# Editing a nanobody against a YCII-related protein

The target is a YCII-related domain-containing protein from Sphingomonadales.

Target sequence: MLIISLTYVAPVEGVDALLDEHVRWLKRGHEAGHFIAWGRKVPRTGGVIFAHGDRAAVEALASTDPFVANGVAEVEVIEFVPTFAAEGLERLTQ

Starting nanobody, numbered sequentially rather than by an antibody scheme: EVQLVESGGGLVQPGGSLRLSCAASGRTSNTVGMAWYRQAPGKGRELVAGITVNGIINYADSVKGRFTISRDNAKNTLYLQMNSLRPEDTAVYYCAASVAVSLDSGSGVRITIGYWGQGTLVTVSS

A model of the two together, with the target as the first chain:
């Protein structure tokens, strides 16, 4: 399991200008079976994505985010081994 | 340090083909993948196709079925075969390499596009 943490490094106006491309990128990652959940940080300083797949594949995919590619966000990837998941979330523990 | 040099751009008619090449030189031990991006006038850079170090490939929807990314590890060269070209494919095409850098916090890695080529222009026009 991987967590993709995005942190904005540009004003929110610059981030919002790329939002449609970012959402399309999220949807492509989901359709490919990699992104399983995502949302905005509180306060609005970035976003978090939960991802499945090979570490190198997810890291490379994270770098293709329009926010990262256009310099409005930085990205961190954290890998963890899930040891428990609630009922209905068994995919998290594969 | 890595240097990326693109070639193969040019003027082509709609329906035509081009093959882009990206020669990589230098050390790439922390590279997680390579990709082709494009930038049309007045737009941001968009992903065209990417390939991970493990050989996993991803395409933008707009090019799927028309473009093929490939890698020759012996030559350290990334290719983009572009078929059935359309006027909307007109852009500067960039080769990029993504890298992972460990964080002092010890919990994760920063992923960045650490290296960009200078770009090669592709113009699709009748």
């Amino acid at each position: 399991m991987l967590i993709i943490s995005l942190t904005y490094v540009a004003p929110v106006e610059g981030v919002d200008a790329l939002l449609d491309e970012h959402v399309r990128w999220l949807k492509r990652g989901h359709e490919a079976g990699h992104f399983i959940a995502w949302g905005r940080k509180v306060p609005r300083t970035g976003g978090v994505i939960f991802a499945h797949g090979d570490r190198a594949a997810v890291e490379a995919l994270a770098s293709t985010d329009p926010f990262v590619a256009n310099g409005v966000a930085e990205v961190e990837v954290i890998e963890f081994v899930p040891t428990f998941a609630a009922e209905g979330l068994e995919r998290l523990t594969q | 340090e890595v240097q990326l040099v693109e070639s193969g751009g040019g003027l082509v008619q709609p329906g035509g083909s081009l093959r882009l090449s990206c020669a990589a030189s230098g050390r790439t031990s922390n590279t997680v993948g390579m990709a082709w991006y494009r930038q049309a006038p007045g737009k941001g850079r968009e992903l065209v196709a990417g390939i991970t170090v493990n050989g996993i490939i991803n395409y933008a929807d707009s090019v799927k079925g028309r473009f093929t990314i490939s890698r020759d590890n012996a030559k350290n060269t990334l290719y983009l075969q572009m078929n059935s070209l359309r006027p909307e494919d007109t852009a500067v095409y960039y080769c990029a390499a993504s890298v992972a850098v460990s964080l002092d916090s010890g919990s994760g890695v920063r992923i960045t596009i650490g290296y960009w080529g200078q770009g090669t222009l592709v113009t699709v026009s009748s």

However believable they look, all structures and binding effects here are computed, not measured.

## 1. What do G108R and I113F do together?

Predicted binding is reduced relative to the starting design, our first reference. Both positions lie in the binder's CDR3 loop, where G108 grazes target E76, V77 and I78, and I113 rests against target S63 and A69. The variant cannot be placed confidently on the target, and this round alone cannot say which edit is responsible.

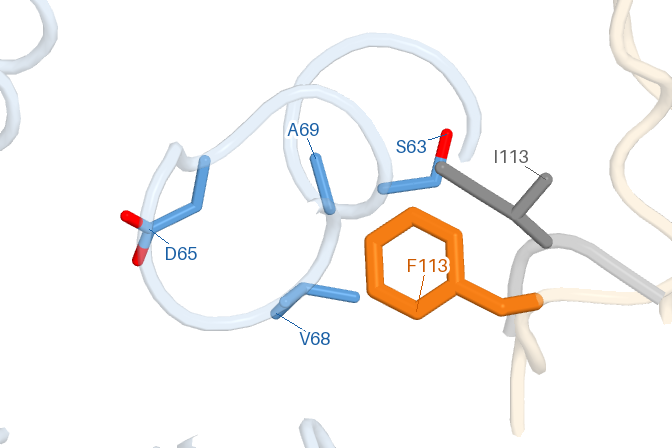
I113F laid onto the reference pose near target S63, D65, V68 and A69, with the old side chain gray, the new one orange and target residues blue. Dashes in these pictures mark polar contacts in a single prediction; only those that persist from model to model count as bonds in the text.

## 2. How does G33R fare in CDR1?

It greatly reduces predicted binding. The binder's glycine lies just within reach of A60 on a target helix, and with arginine no reliable pose emerges. There may be too little room here for a long, charged side chain.

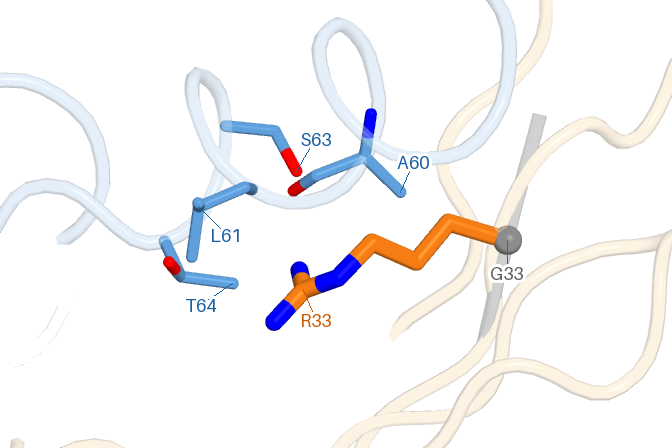
G33R laid onto the reference pose, with target A60, L61, S63 and T64.

## 3. What happens with S107L and I111M?

This CDR3 pair reduces predicted binding. In the reference, S107 only brushes target I78, while I111 nestles against target E59, S63 and V77 and makes a backbone hydrogen bond with V75. The variant's placement is uncertain, so its contacts cannot separate the two edits.

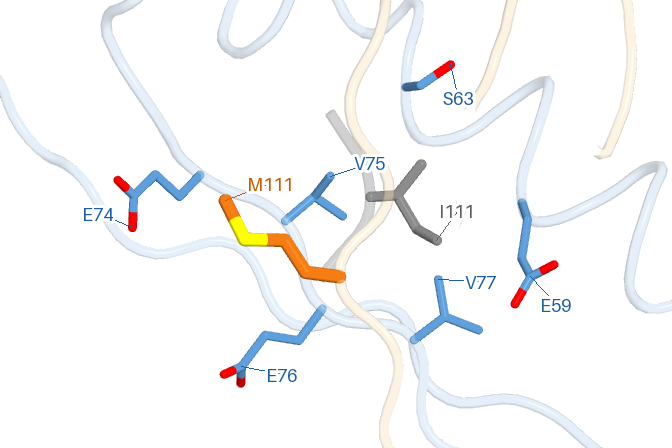
I111M among target E59, S63 and E74 through V77.

## 4. Does S105E make a difference?

Predicted binding is essentially unchanged, and the reference stays. Neither serine nor glutamate keeps a steady contact with the target from this CDR3 position, which probably explains why the added charge matters so little.

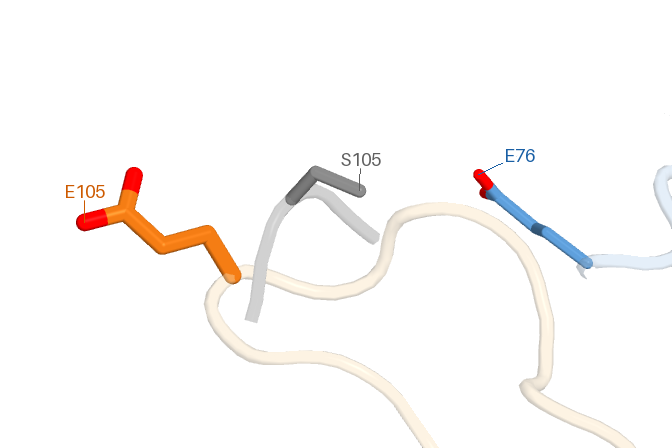
S105E shown with target E76.

## 5. What is the effect of I111N?

Predicted binding is sharply reduced. The binder's isoleucine lies against target E59, S63 and V77, spanning a helix and a strand, whereas the asparagine variant has no dependable pose. Asparagine is similar in size but polar, so the site appears to need a hydrophobic side chain.

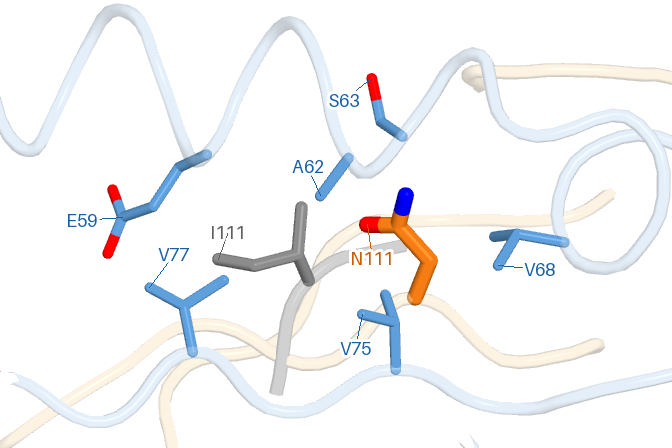
I111N with target E59, A62, S63, V68, V75 and V77.

## 6. What about I111M on its own?

Methionine reduces predicted binding, though less than asparagine does, and again leaves the pose unresolved. It is hydrophobic but flexible and unbranched, which suggests that isoleucine's shape also matters against target E59, S63 and V77. This edit could account for round 3 without any contribution from S107L.

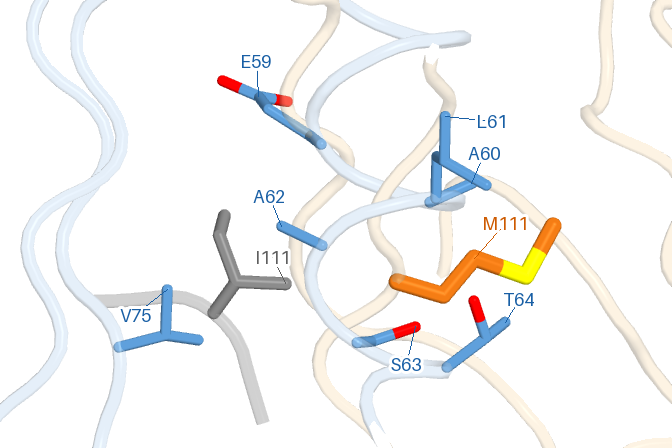
I111M overlaid on the reference pose, beside target E59 through T64 and V75.

## 7. Where do N54R and S98G lead?

They lead to a large reduction in predicted binding. In the reference, N54 in CDR2 hydrogen-bonds to target D54, and S98 in CDR3 to target S63. Replacing both short polar side chains may cost those bonds, but the new contacts are uncertain and neither edit is tested alone.

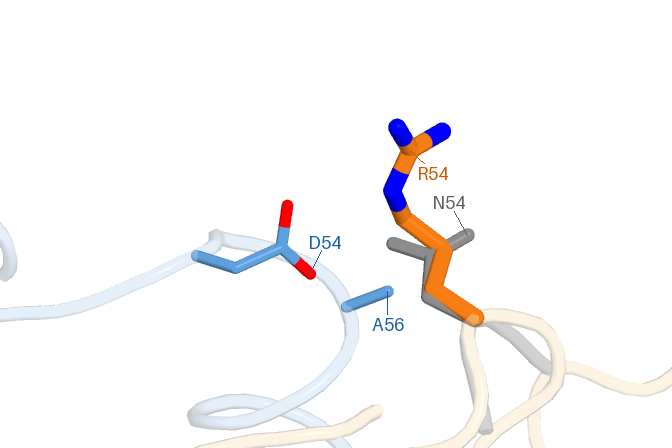
N54R overlaid on the reference pose, near target D54 and A56.

## 8. How does the design respond to T52I?

Its predicted binding is reduced. T52 in CDR2 sits against target A57 and A60, and the isoleucine variant yields no trustworthy pose. A more hydrophobic residue might seem suited to two alanines, so perhaps isoleucine's particular shape fits poorly.

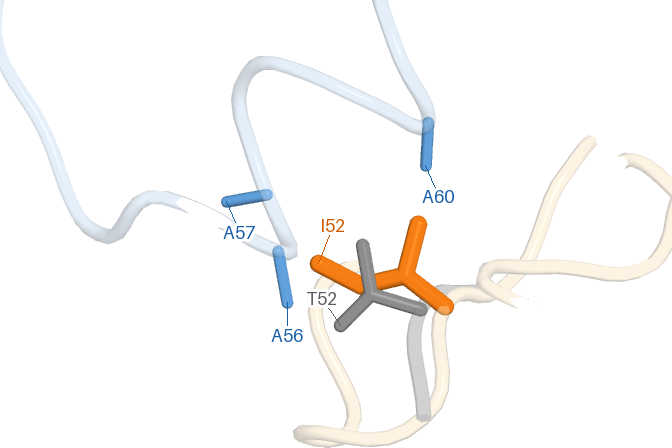
T52I beside target A56, A57 and A60.

## 9. What comes of pairing S98I with S107N?

Predicted binding is strongly reduced. Binder S98 loses the hydroxyl that bonds to target S63, while S107 has only a glancing contact with target I78 to lose. The variant has no clear pose. Together with round 7, this hints that S98 matters, although a second edit clouds both results.

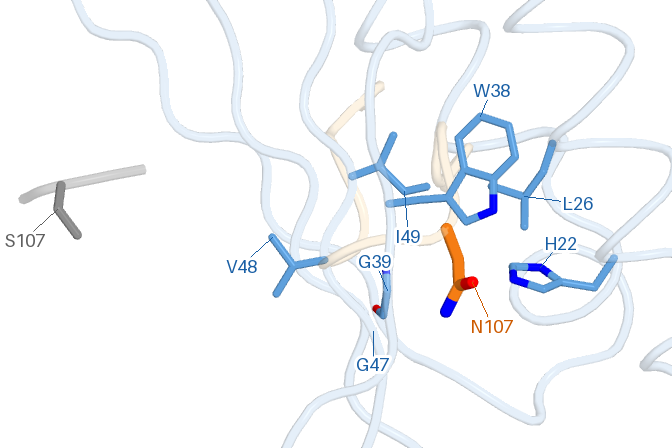
S107N laid onto the reference pose, with target residues including H22, L26, W38 and V48.

## 10. What does G108R do alone?

It greatly improves predicted binding, and this variant becomes the reference. Where glycine merely skims the target strand, arginine forms a salt bridge with target E76 and lies against I78. Its charged tip and long carbon stem seem well matched to these acidic and hydrophobic neighbors. Binder R110 also gains a salt bridge to E76, while binder I111 loses its packing against target V77.

In hindsight, the reduction in round 1 points to I113F, possibly because the ring is too bulky there.

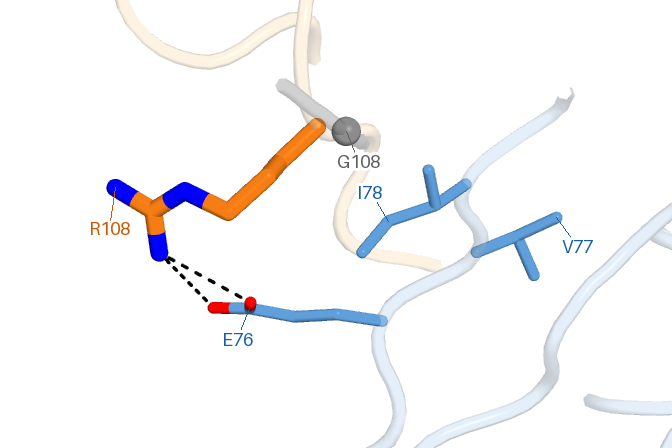
G108R alongside target E76, V77 and I78.

## 11. How does A100L play out?

Predicted binding is heavily reduced, so alanine stays. In CDR3, A100 hardly reaches target E59, whereas leucine presses against it. Binder R108 adds packing with target E76, and binder V109 with target E59 and V77. These gains do not explain the result, though crowding a charged glutamate with a hydrophobic group could carry a cost.

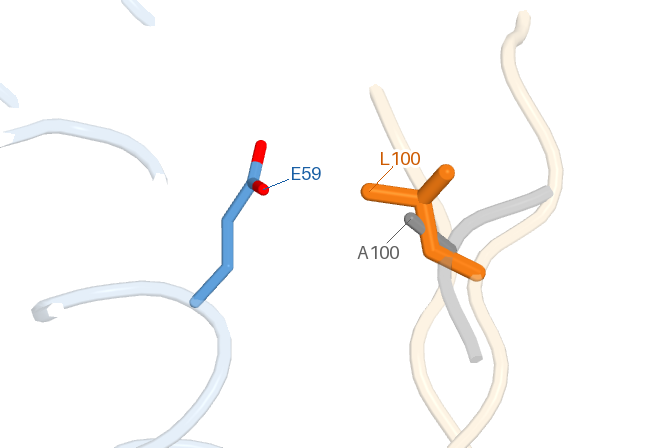
A100L next to target E59.

## 12. What if G33R is combined with V109R?

The combination reduces predicted binding by a wide margin. In the reference, binder G33 has no lasting target contact, and V109 in CDR3 pairs its backbone with that of target V77. The variant settles into no convincing pose. G33R may be enough to explain this, given round 2, so the effect of V109R remains unknown.

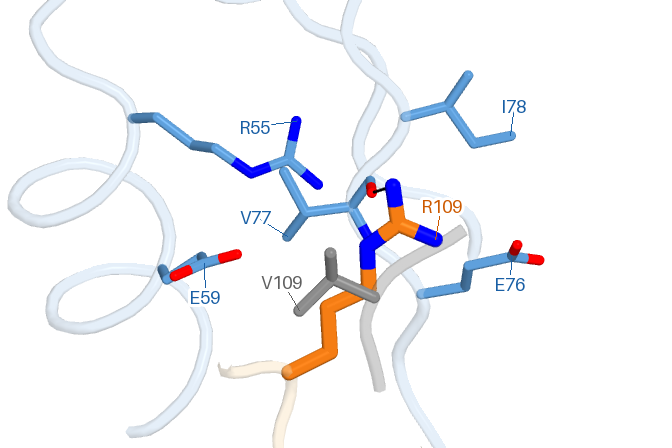
V109R with target R55, E59, E76, V77 and I78.

## 13. What follows from V32Y and T52F?

Predicted binding is improved, and both edits join G108R in the reference. In CDR1, V32 touches target E59 and A60; tyrosine leans on E59 and hydrogen-bonds to it. In CDR2, T52 by now rests only on target A60, while phenylalanine reaches T64 as well. Flat rings plausibly cover this helix more fully than the smaller side chains do.

Elsewhere, binder I56 gains contact with target A56 and A57, and binder S107 gains a backbone hydrogen bond with target E79. This round cannot divide the credit between the edits.

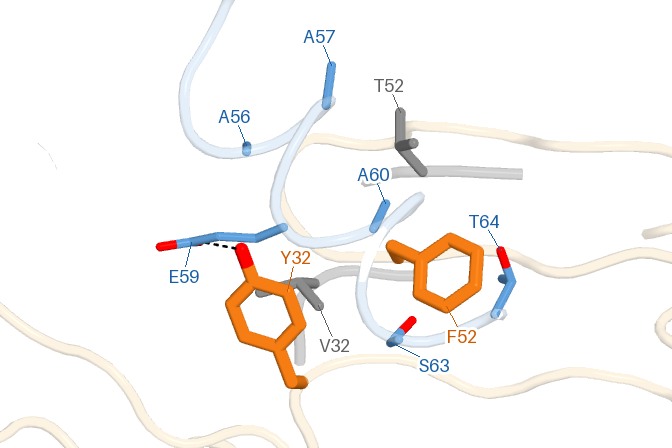
V32Y and T52F with target A56, A57, E59, A60, S63 and T64.

## 14. What does the reversal F52T show?

Predicted binding is greatly reduced, so F52 is kept. Without the binder's ring over target A60 and T64, the complex is no longer modelled with confidence. Phenylalanine therefore appears essential to the previous gain, which V32Y does not deliver alone. Since isoleucine fares poorly in round 8, albeit in an earlier design, the ring's shape probably counts for more than hydrophobicity alone.

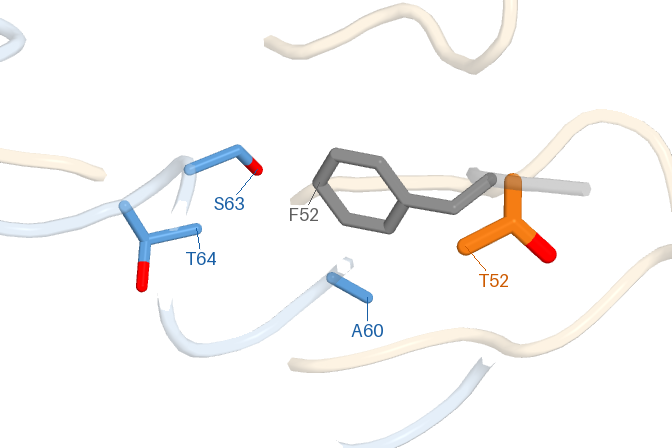
F52T laid onto the reference pose, near target A60, S63 and T64.

## 15. How does Y32F compare?

It improves predicted binding and is carried into the reference. Removing the binder tyrosine's hydroxyl ends the hydrogen bond to target E59, but the ring now lies against both E59 and A60. The backbone bond between binder S107 and target E79 also disappears. Nonpolar fit on the helix seems to be worth more here than those bonds.

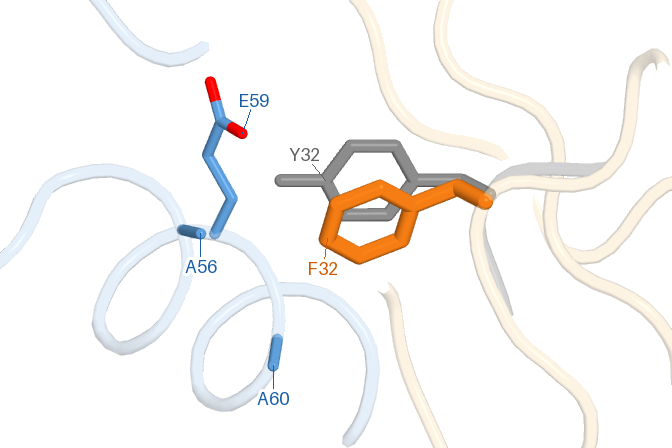
Y32F beside target A56, E59 and A60.

## 16. What changes with I56S?

Predicted binding is reduced, and the edit is not kept. This CDR2 isoleucine covers target A56 and A57, whereas serine makes only faint contact with target A60. Binder N54 picks up contact with target A56, apparently too little to replace the lost hydrophobic packing.

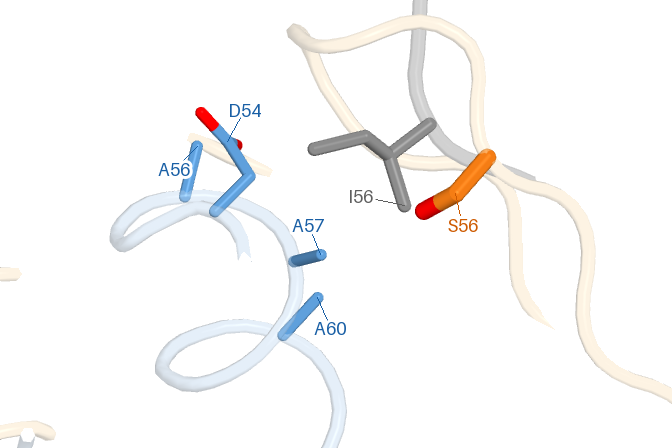
I56S with target D54, A56, A57 and A60.

## What does this target want from a binder?

The best design is the round 15 variant, which carries V32F, T52F and G108R. Its predicted binding is greatly improved over the start, and its interface is modelled with confidence.

Final sequence: EVQLVESGGGLVQPGGSLRLSCAASGRTSNTFGMAWYRQAPGKGRELVAGIFVNGIINYADSVKGRFTISRDNAKNTLYLQMNSLRPEDTAVYYCAASVAVSLDSGSRVRITIGYWGQGTLVTVSS

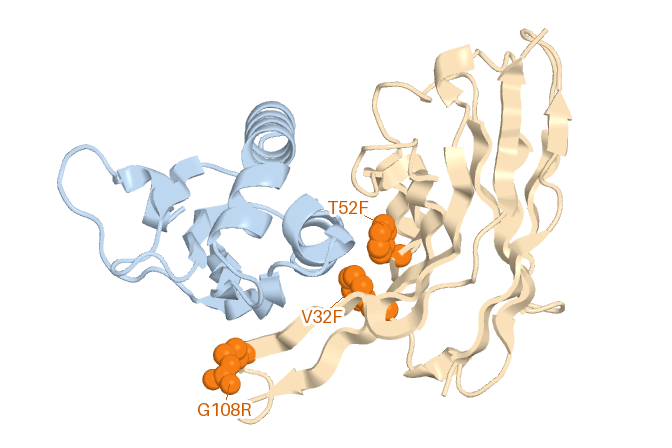
The whole final complex, with the target pale blue, the binder pale orange and the side chains changed by V32F, T52F and G108R as orange spheres.

On the target's alanine-rich helix, the predictions favor hydrophobic cover: binder F32 over E59 and A60, binder F52 over A60 and T64, and binder I56 over A56 and A57. The binder's Y37, L47, I113 and W116 extend this surface across target T64, V68 and A69.

Along the target strand, they favor positive charge and backbone pairing. Binder R108 and R110 form salt bridges with target E76, while binder V109 and I111 make backbone hydrogen bonds with target V77 and V75. Of the residues tried at binder position 111, branched, hydrophobic isoleucine does best.

The predictions argue against arginine at binder position 33, leucine at 100, phenylalanine at 113, threonine or isoleucine at 52, and polar replacements at 56 or 111. Keeping binder S98 looks prudent, though that evidence comes only from paired edits. Extra contacts alone are a poor guide: A100L adds packing and reduces predicted binding, while Y32F gives up hydrogen bonding and improves it.